# Designing a minibinder for a TetR regulator domain

The target is the TetR transcriptional regulator CgmR-like C-terminal domain-containing protein from Stenotrophomonas.

Target sequence: MSRPFPLLSTTEPANVPALASALTEFDRAVQALIAQDPDAYGRFSRAYVTAIFRACLLPPEPGAGTPRGRPDPEVAQALKQWIQAQLQLHPGEGDDHRLTAARRAAHGFWLQSMACPIDGDGQPRAARLLEGLLALTRPL

Starting binder sequence: VTEDDIIEVVYEASIVFERIEDEGKLTPETRRRLHRIMRKFKRFASDLDEEMRRRFRRFLIELMEMMRRFLKRMERNR

Computed backbone of the complex, before any changes:
Amino acid sequence: MSRPFPLLSTTEPANVPALASALTEFDRAVQALIAQDPDAYGRFSRAYVTAIFRACLLPPEPGAGTPRGRPDPEVAQALKQWIQAQLQLHPGEGDDHRLTAARRAAHGFWLQSMACPIDGDGQPRAARLLEGLLALTRPL
Amino acid sequence: VTEDDIIEVVYEASIVFERIEDEGKLTPETRRRLHRIMRKFKRFASDLDEEMRRRFRRFLIELMEMMRRFLKRMERNR
Repeated sequence: MSRPFPLLSTTEPANVPALASALTEFDRAVQALIAQDPDAYGRFSRAYVTAIFRACLLPPEPGAGTPRGRPDPEVAQALKQWIQAQLQLHPGEGDDHRLTAARRAAHGFWLQSMACPIDGDGQPRAARLLEGLLALTRPL
Repeated sequence: VTEDDIIEVVYEASIVFERIEDEGKLTPETRRRLHRIMRKFKRFASDLDEEMRRRFRRFLIELMEMMRRFLKRMERNR
């Protein structure tokens, strides 16, 4: 699967059809993870966190160039709007402090991956971060 | 150190990163807040009981190291 949120040049406006396609692919990945998850508590938040980390570990697209340090504002806004729509479909997750912390941490990881792309040496570290965030979505 | 303590400090860190993104730069205030949060991660990692240590110690250390690397990158680009 291609990286669903490709880095775009900050000197070029966002490509609206490419953004719509990337969100569609990201949504499909999240829905597949939801469908596989037997635990109703935190199901969306866990899928979102997992999908974000998996997307951040994919190689950058050829010709992407140097990391920009922050996402295109239109990409960031579209992702925020998508998250809000999903939360309406998963009642209680939006108001849950534990699940919110996990989702926001994954968002922060995505922002950092834009500034500091993860290489092969960073993959085991990212996997441990994901494991810990997923543990936060399952109360003891 | 409880699981709720860990959740709260992770939440605090996420708020500070959102502020840095919104401001487009690392201010002295947000830099100080990140350093305080990293000290909490380090203190929590050393204060966990046996079960919590197995579950969260490496996570807290990796979070702290990720934040340290981010701060170094931002200082270079100020």

All structures and outcomes here are computed predictions, not measurements.

## Helix 1 and the ends of helix 3

What happens with R to I at position 73, late in the binder's helix 3?

Result: The mutation is predicted to be harmless, with no gain, so the starting design remains the parent. Isoleucine still rests against target A115 and C116 but loses arginine's hydrogen bond to the A115 backbone, which therefore seems dispensable.

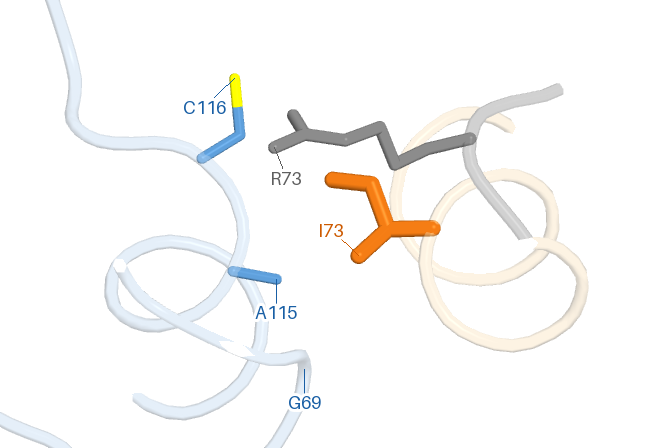
R to I at binder position 73 near target A115 and C116, with the old side chain gray, the new one orange and target residues blue. Dashes in these pictures mark polar contacts in a single prediction; the discussion ignores those that don't recur across predictions.

What about I to E at position 7 and F to Y at position 17, both in helix 1?

Result: The pair ranks far worse and is dropped. No reliable binding arrangement emerges. The parent's I7 lies against target R98, while its F17 has no consistent partner. Charging a hydrophobic contact may be costly, but neither mutation is tested alone.

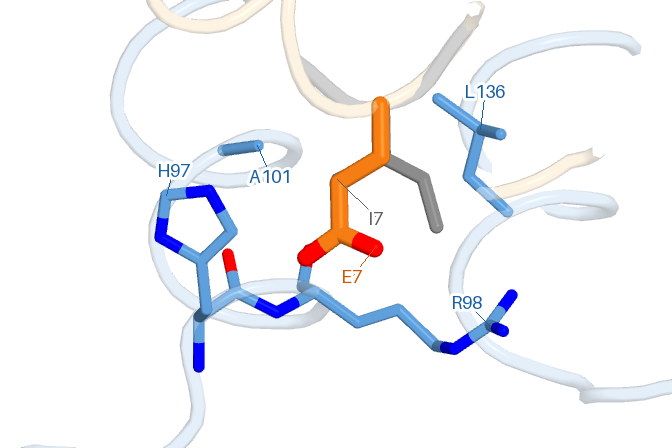
I to E at position 7, overlaid on the parent's pose near target H97, R98 and L136.

How do Y to F at position 11, E to D at position 51 and R to S at position 55 fare?

Result: They are predicted to be very harmful and are discarded. The binder's placement becomes uncertain. In the parent, Y11 covers target H97, T100 and A101, and E51 only grazes target L140. Binder R55 hydrogen-bonds to the backbone of target A135 and R138, a reach that serine probably lacks.

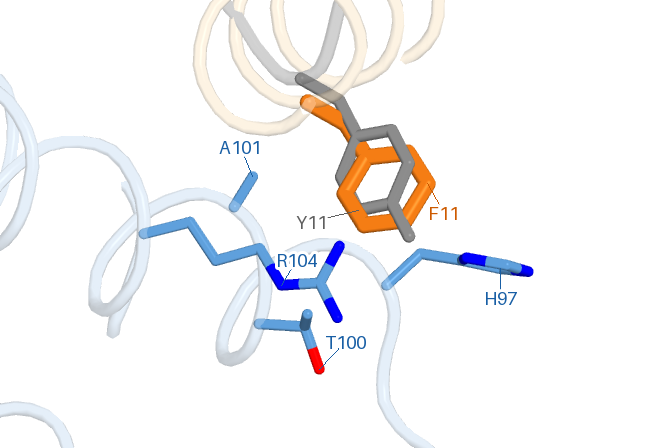
Y to F at position 11, beside target H97, T100, A101 and R104.

## The middle of helix 3 and nearby helix 1

What follows from F to W at position 59 and E to R at position 62?

Result: The modelled interaction gets much weaker, and the parent stays. The variant cannot be placed reliably. Binder F59 sits against target L129, G132, L133 and L136, where tryptophan might be too large. Arginine at position 62 would bring positive charge toward target R125 and R128.

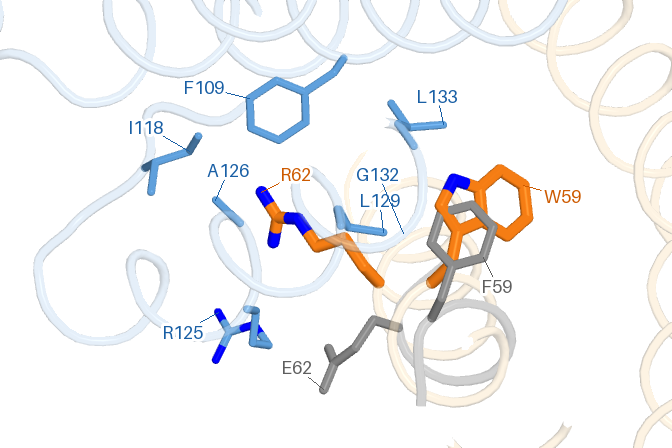
F to W at position 59 and E to R at position 62, overlaid on the parent's pose near target R125, L129 and L133.

And I to A at position 6 with E to S at position 62?

Result: This variant ranks far worse and is set aside. Its position on the target is unresolved. Binder I6 only brushes target L136, whereas E62 lies along target R125, R128 and L129. Losing the acid is a plausible cause, though alanine could also disturb the binder's fold.

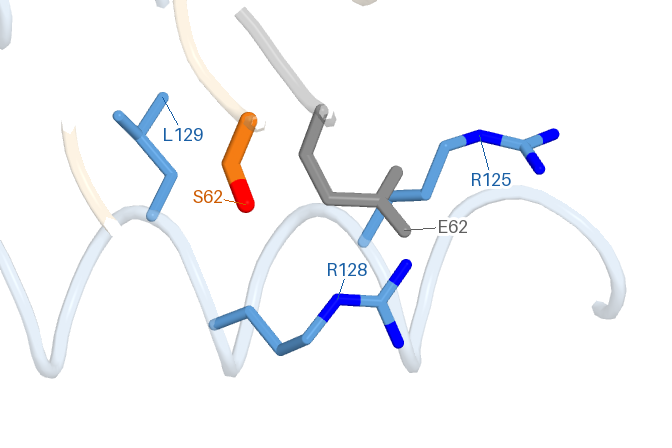
E to S at position 62, beside target R125, R128 and L129.

What do E to I at position 21 and E to Y at position 65 do?

Result: Together they are predicted to be helpful, and the variant becomes the parent. Binder I21 keeps the contact with target L111. Y65 now leans on target R125, where glutamate had no regular partner, and aromatic rings often suit arginine's flat end. Binder S14 also gains a hydrogen bond to target R104.

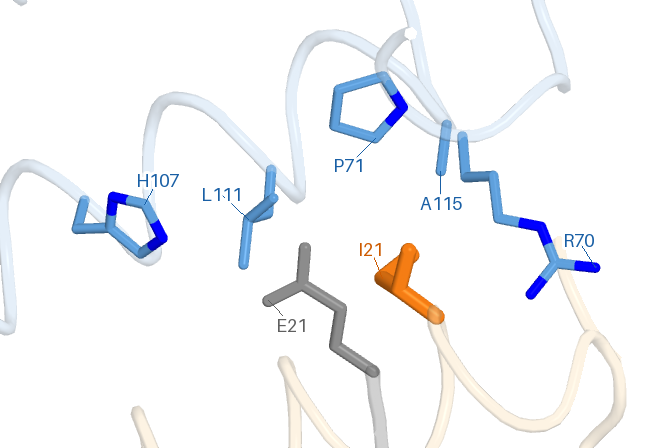
E to I at position 21, near target H107, L111 and A115.

How does the binder take E to K at position 18 and M to H at position 66?

Result: The modelled interaction gets far weaker, so neither is kept. No dependable complex is predicted. Lysine reverses the charge that formed a salt bridge with target R104, and histidine puts a polar ring where methionine met target F109 and Q112. Either could be responsible.

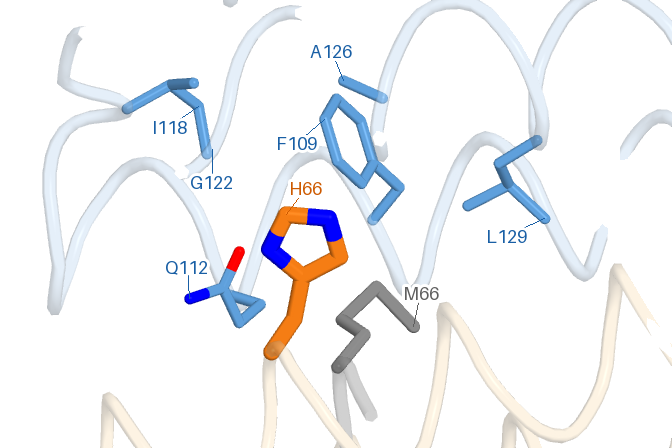
M to H at position 66, near target F109, Q112 and L129.

What comes of L to N at position 63, M to W at position 66 and F to T at position 70?

Result: The combination ranks much worse and is abandoned. The model finds no convincing fit. The parent's L63 touches target L129, its M66 meets target F109 and Q112, and its F70 covers target Q112, A115 and C116. Two polar replacements and a bulky ring probably disrupt this hydrophobic strip.

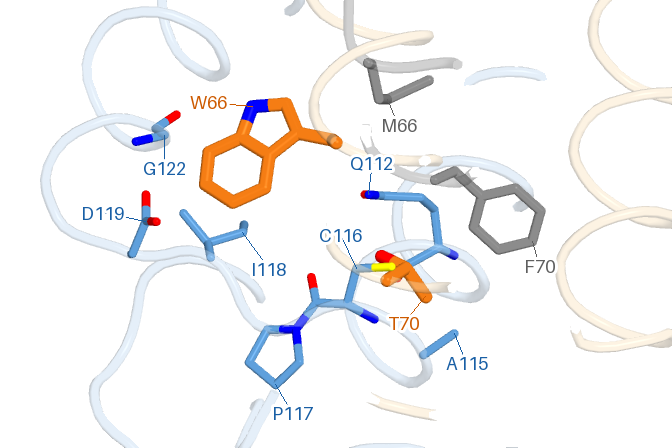
M to W at position 66 and F to T at position 70, overlaid on the parent's pose near target Q112, A115 and C116.

What does E to W at position 62 do by itself?

Result: It is predicted to be very harmful, and glutamate stays. The binding arrangement becomes unreliable. In this parent, E62 forms salt bridges with target R125 and R128, which tryptophan cannot make. Its bulk may add to the cost, but the trials with arginine and serine also fit a need for negative charge.

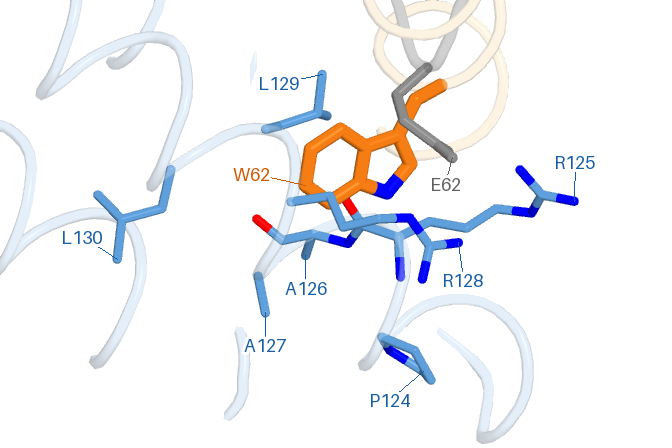
E to W at position 62, overlaid on the parent's pose near target R125, R128 and L129.

How about I to D at position 15 with M to F at position 66?

Result: The modelled interaction gets much stronger, making this the new parent. Binder D15 turns a glancing contact with target R104 into a salt bridge. Binder F66 keeps target F109, leaves Q112 and reaches I118, R125, A126 and L129, apparently filling a largely hydrophobic pocket. The credit cannot be divided between them.

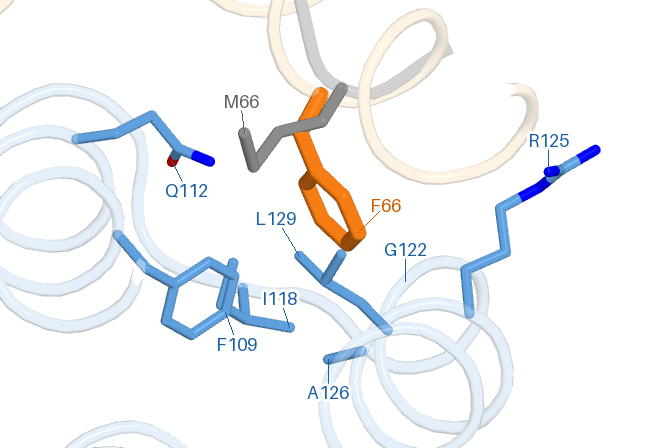
M to F at position 66, among target F109, I118, R125, A126 and L129.

## Along helix 1 and across to helix 3

What is the effect of E to T at position 3 and F to M at position 56?

Result: The pair ranks far worse and is not carried forward. Threonine gives up the salt bridge with target R98, and methionine loses phenylalanine's contact with target L136. Binder R55 also loses its hydrogen bonds to the target backbone, suggesting that this whole end loosens.

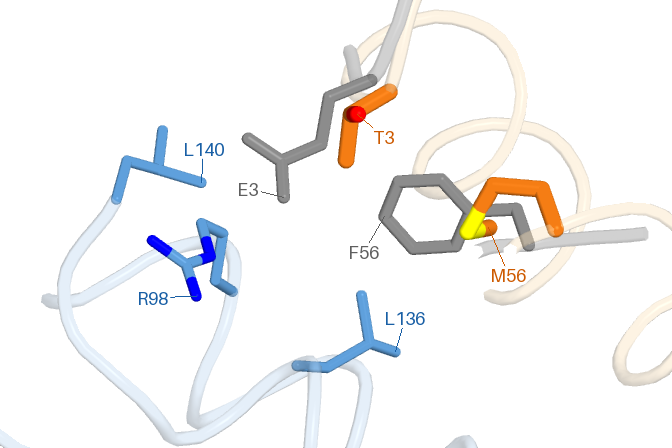
E to T at position 3 and F to M at position 56, near target R98, L136 and L140.

What if the only mutation is Y to L at position 11?

Result: Leucine is predicted to be helpful and joins the parent. It stays against target T100 and A101 but loses tyrosine's contact with target R104 and hydrogen bond to the H97 backbone. The contacts do not explain the gain, though leucine may sit more comfortably there.

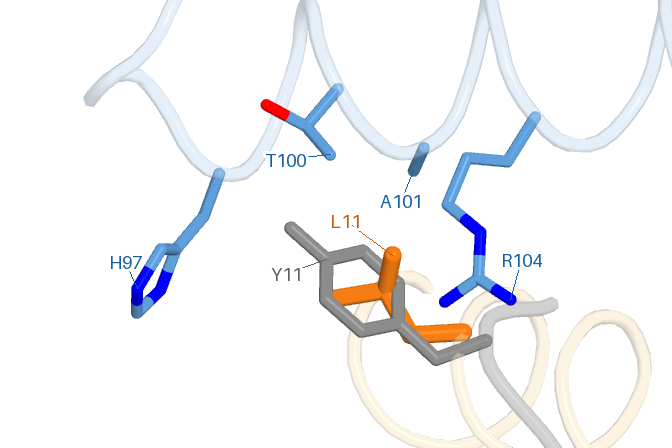
Y to L at position 11, beside target H97, T100, A101 and R104.

Where do S to A at position 14, E to D at position 18 and F to M at position 66 lead?

Result: The modelled interaction gets weaker, and the parent stands. Binder A14 still touches target R104, and D18 keeps that salt bridge while losing target H107. Binder M66 retains target F109 and regains Q112 but leaves the rest of the pocket, which may be the main loss.

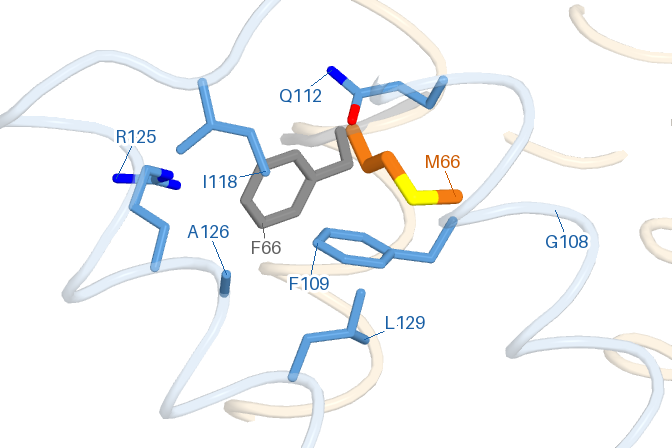
F to M at position 66, near target F109, Q112, I118 and L129.

What about I to H at position 7, D to A at position 22 and R to K at position 69?

Result: These are predicted to be very harmful, and none is retained. Binder H7 keeps target R98 but loses H97 and L136. The backbone hydrogen bond from binder position 22 to target R70 disappears. Lysine trades arginine's hydrogen bonds to the backbone of target C116 and P117 for a salt bridge with target D119, which apparently cannot offset the losses.

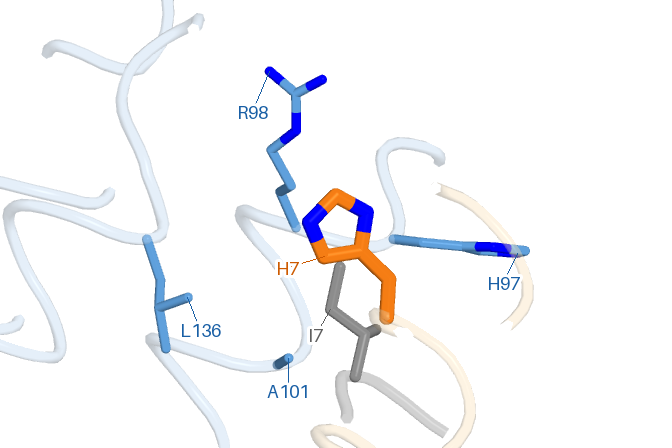
I to H at position 7, near target H97, R98 and L136.

How do E to D at position 18 and E to N at position 62 compare with the parent?

Result: They rank far worse and are dropped. No trustworthy placement remains. Aspartate at position 18 still reached target R104 in an earlier trial, so suspicion falls on asparagine, which has no charge to pair with target R125 and R128.

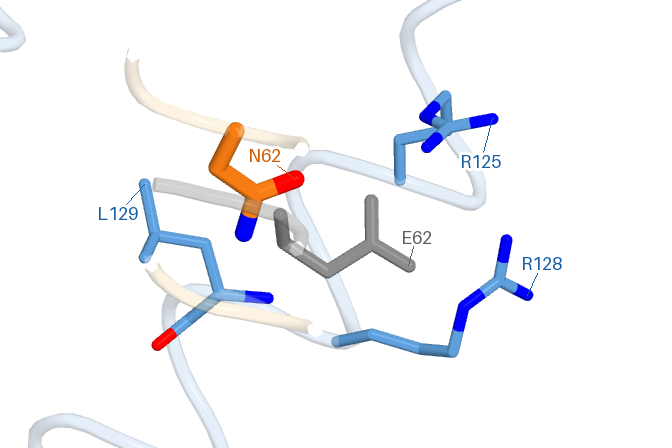
E to N at position 62, overlaid on the parent's pose near target R125, R128 and L129.

## The rim and the patch around position 11

What happens with I to E at position 21, F to Y at position 56 and F to Y at position 70?

Result: The variant ranks better and takes over as parent. Restored E21 keeps target L111 and adds a salt bridge with target K80 and a hydrogen bond to H107, while binder D22 also pairs with K80. Binder Y56 retains target L136, and Y70 touches target A115 as well as Q112. Since position 21 has changed in both directions within improved variants, its value may depend on context.

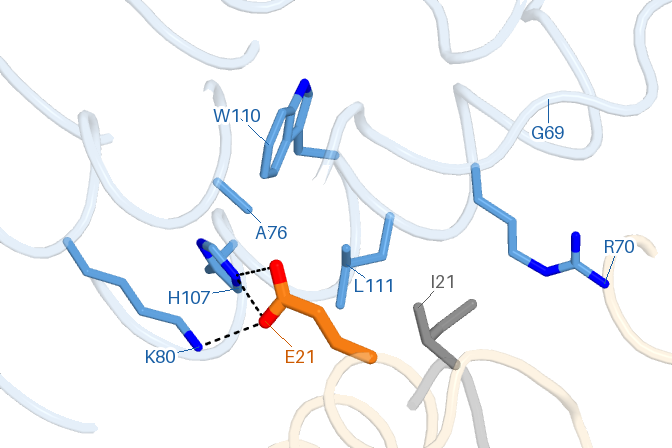
I to E at position 21, near target K80, H107 and L111.

And L to F at position 11 with E to K at position 62?

Result: The modelled interaction gets much weaker, so the parent is unchanged. Binder F11 touches the same target residues as leucine. K62 still lies along target R125 and R128, but a like charge replaces the salt bridges, a likely penalty. Binder E18 also loses its bridge to target R104.

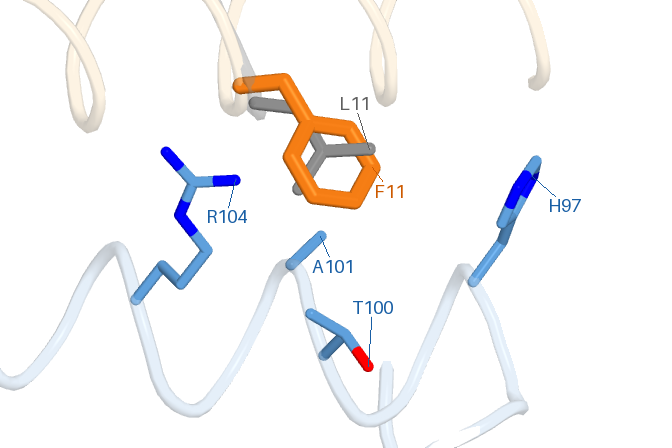
L to F at position 11, beside target T100, A101 and R104.

What do E to D at position 21 and Y to A at position 65 bring?

Result: They are predicted to be harmful and are left out. The shorter aspartate keeps target L111 but misses K80 and H107, and binder D22 loses K80 too. Alanine scarcely reaches target R125. Side-chain length may matter at both sites.

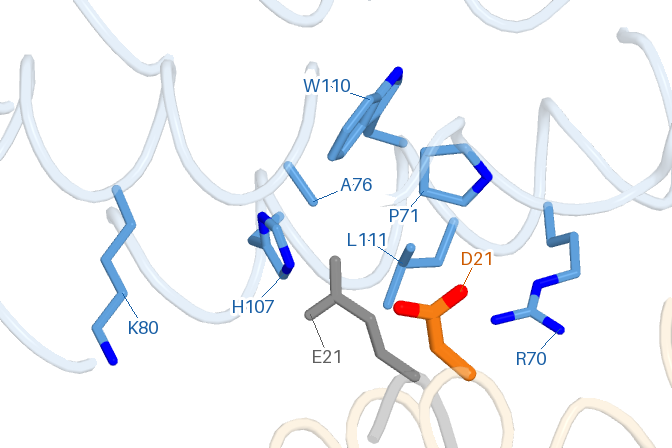
E to D at position 21, near target K80, H107 and L111.

How do L to I at position 11, Y to H at position 56 and Y to H at position 70 turn out?

Result: This set ranks far worse and is discarded. Binder I11 holds only target A101, losing T100 and R104, perhaps because it branches closer to the backbone. Binder H56 loses target L136, and H70 loses target A115. The smaller, more polar rings seem to cover these surfaces less well.

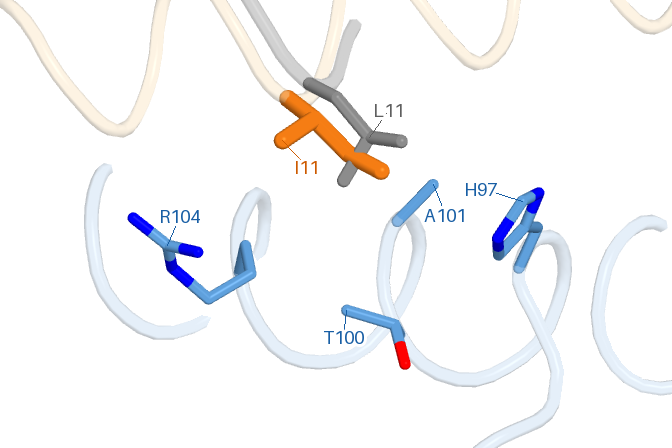
L to I at position 11, beside target T100, A101 and R104.

## What this target wants

The best design comes from the trial that introduces Y56 and Y70, and it ranks far better than the start, with a confidently predicted interface. It also carries L11, D15, Y65 and F66, with position 21 back to glutamate.

Final binder sequence: VTEDDIIEVVLEASDVFERIEDEGKLTPETRRRLHRIMRKFKRFASDLDEEMRRRYRRFLIELMYFMRRYLKRMERNR

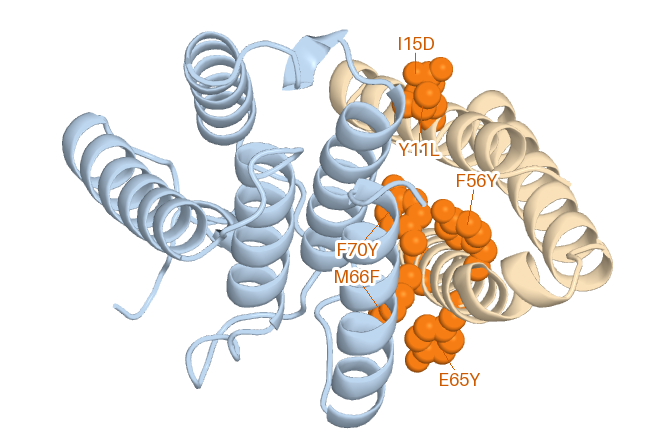
The final complex, with the target pale blue, the binder pale orange and side chains that differ from the start as orange spheres.

The predictions favor acidic binder residues facing the target's positive charges: E62 at R125 and R128, D15 and E18 at R104, E3 at R98, and E21 and D22 at K80. Every variant that replaces E62 ranks far worse.

They also favor well-fitted hydrophobic contacts: binder I7 and L11 along target H97 to R104, and F59, L63 and F66 around target L129. At the edges, binder Y56, Y65 and Y70 cover target L136, R125 and A115, while R55 and R69 hydrogen-bond to the target backbone.

The predictions argue against positive charges at binder positions 18 and 62, tryptophan at 59, 62 or 66, and small or polar replacements for the hydrophobic contacts. Most of this evidence comes from combined mutations, so the clearest single-position preferences are glutamate over tryptophan at 62 and leucine over tyrosine at 11.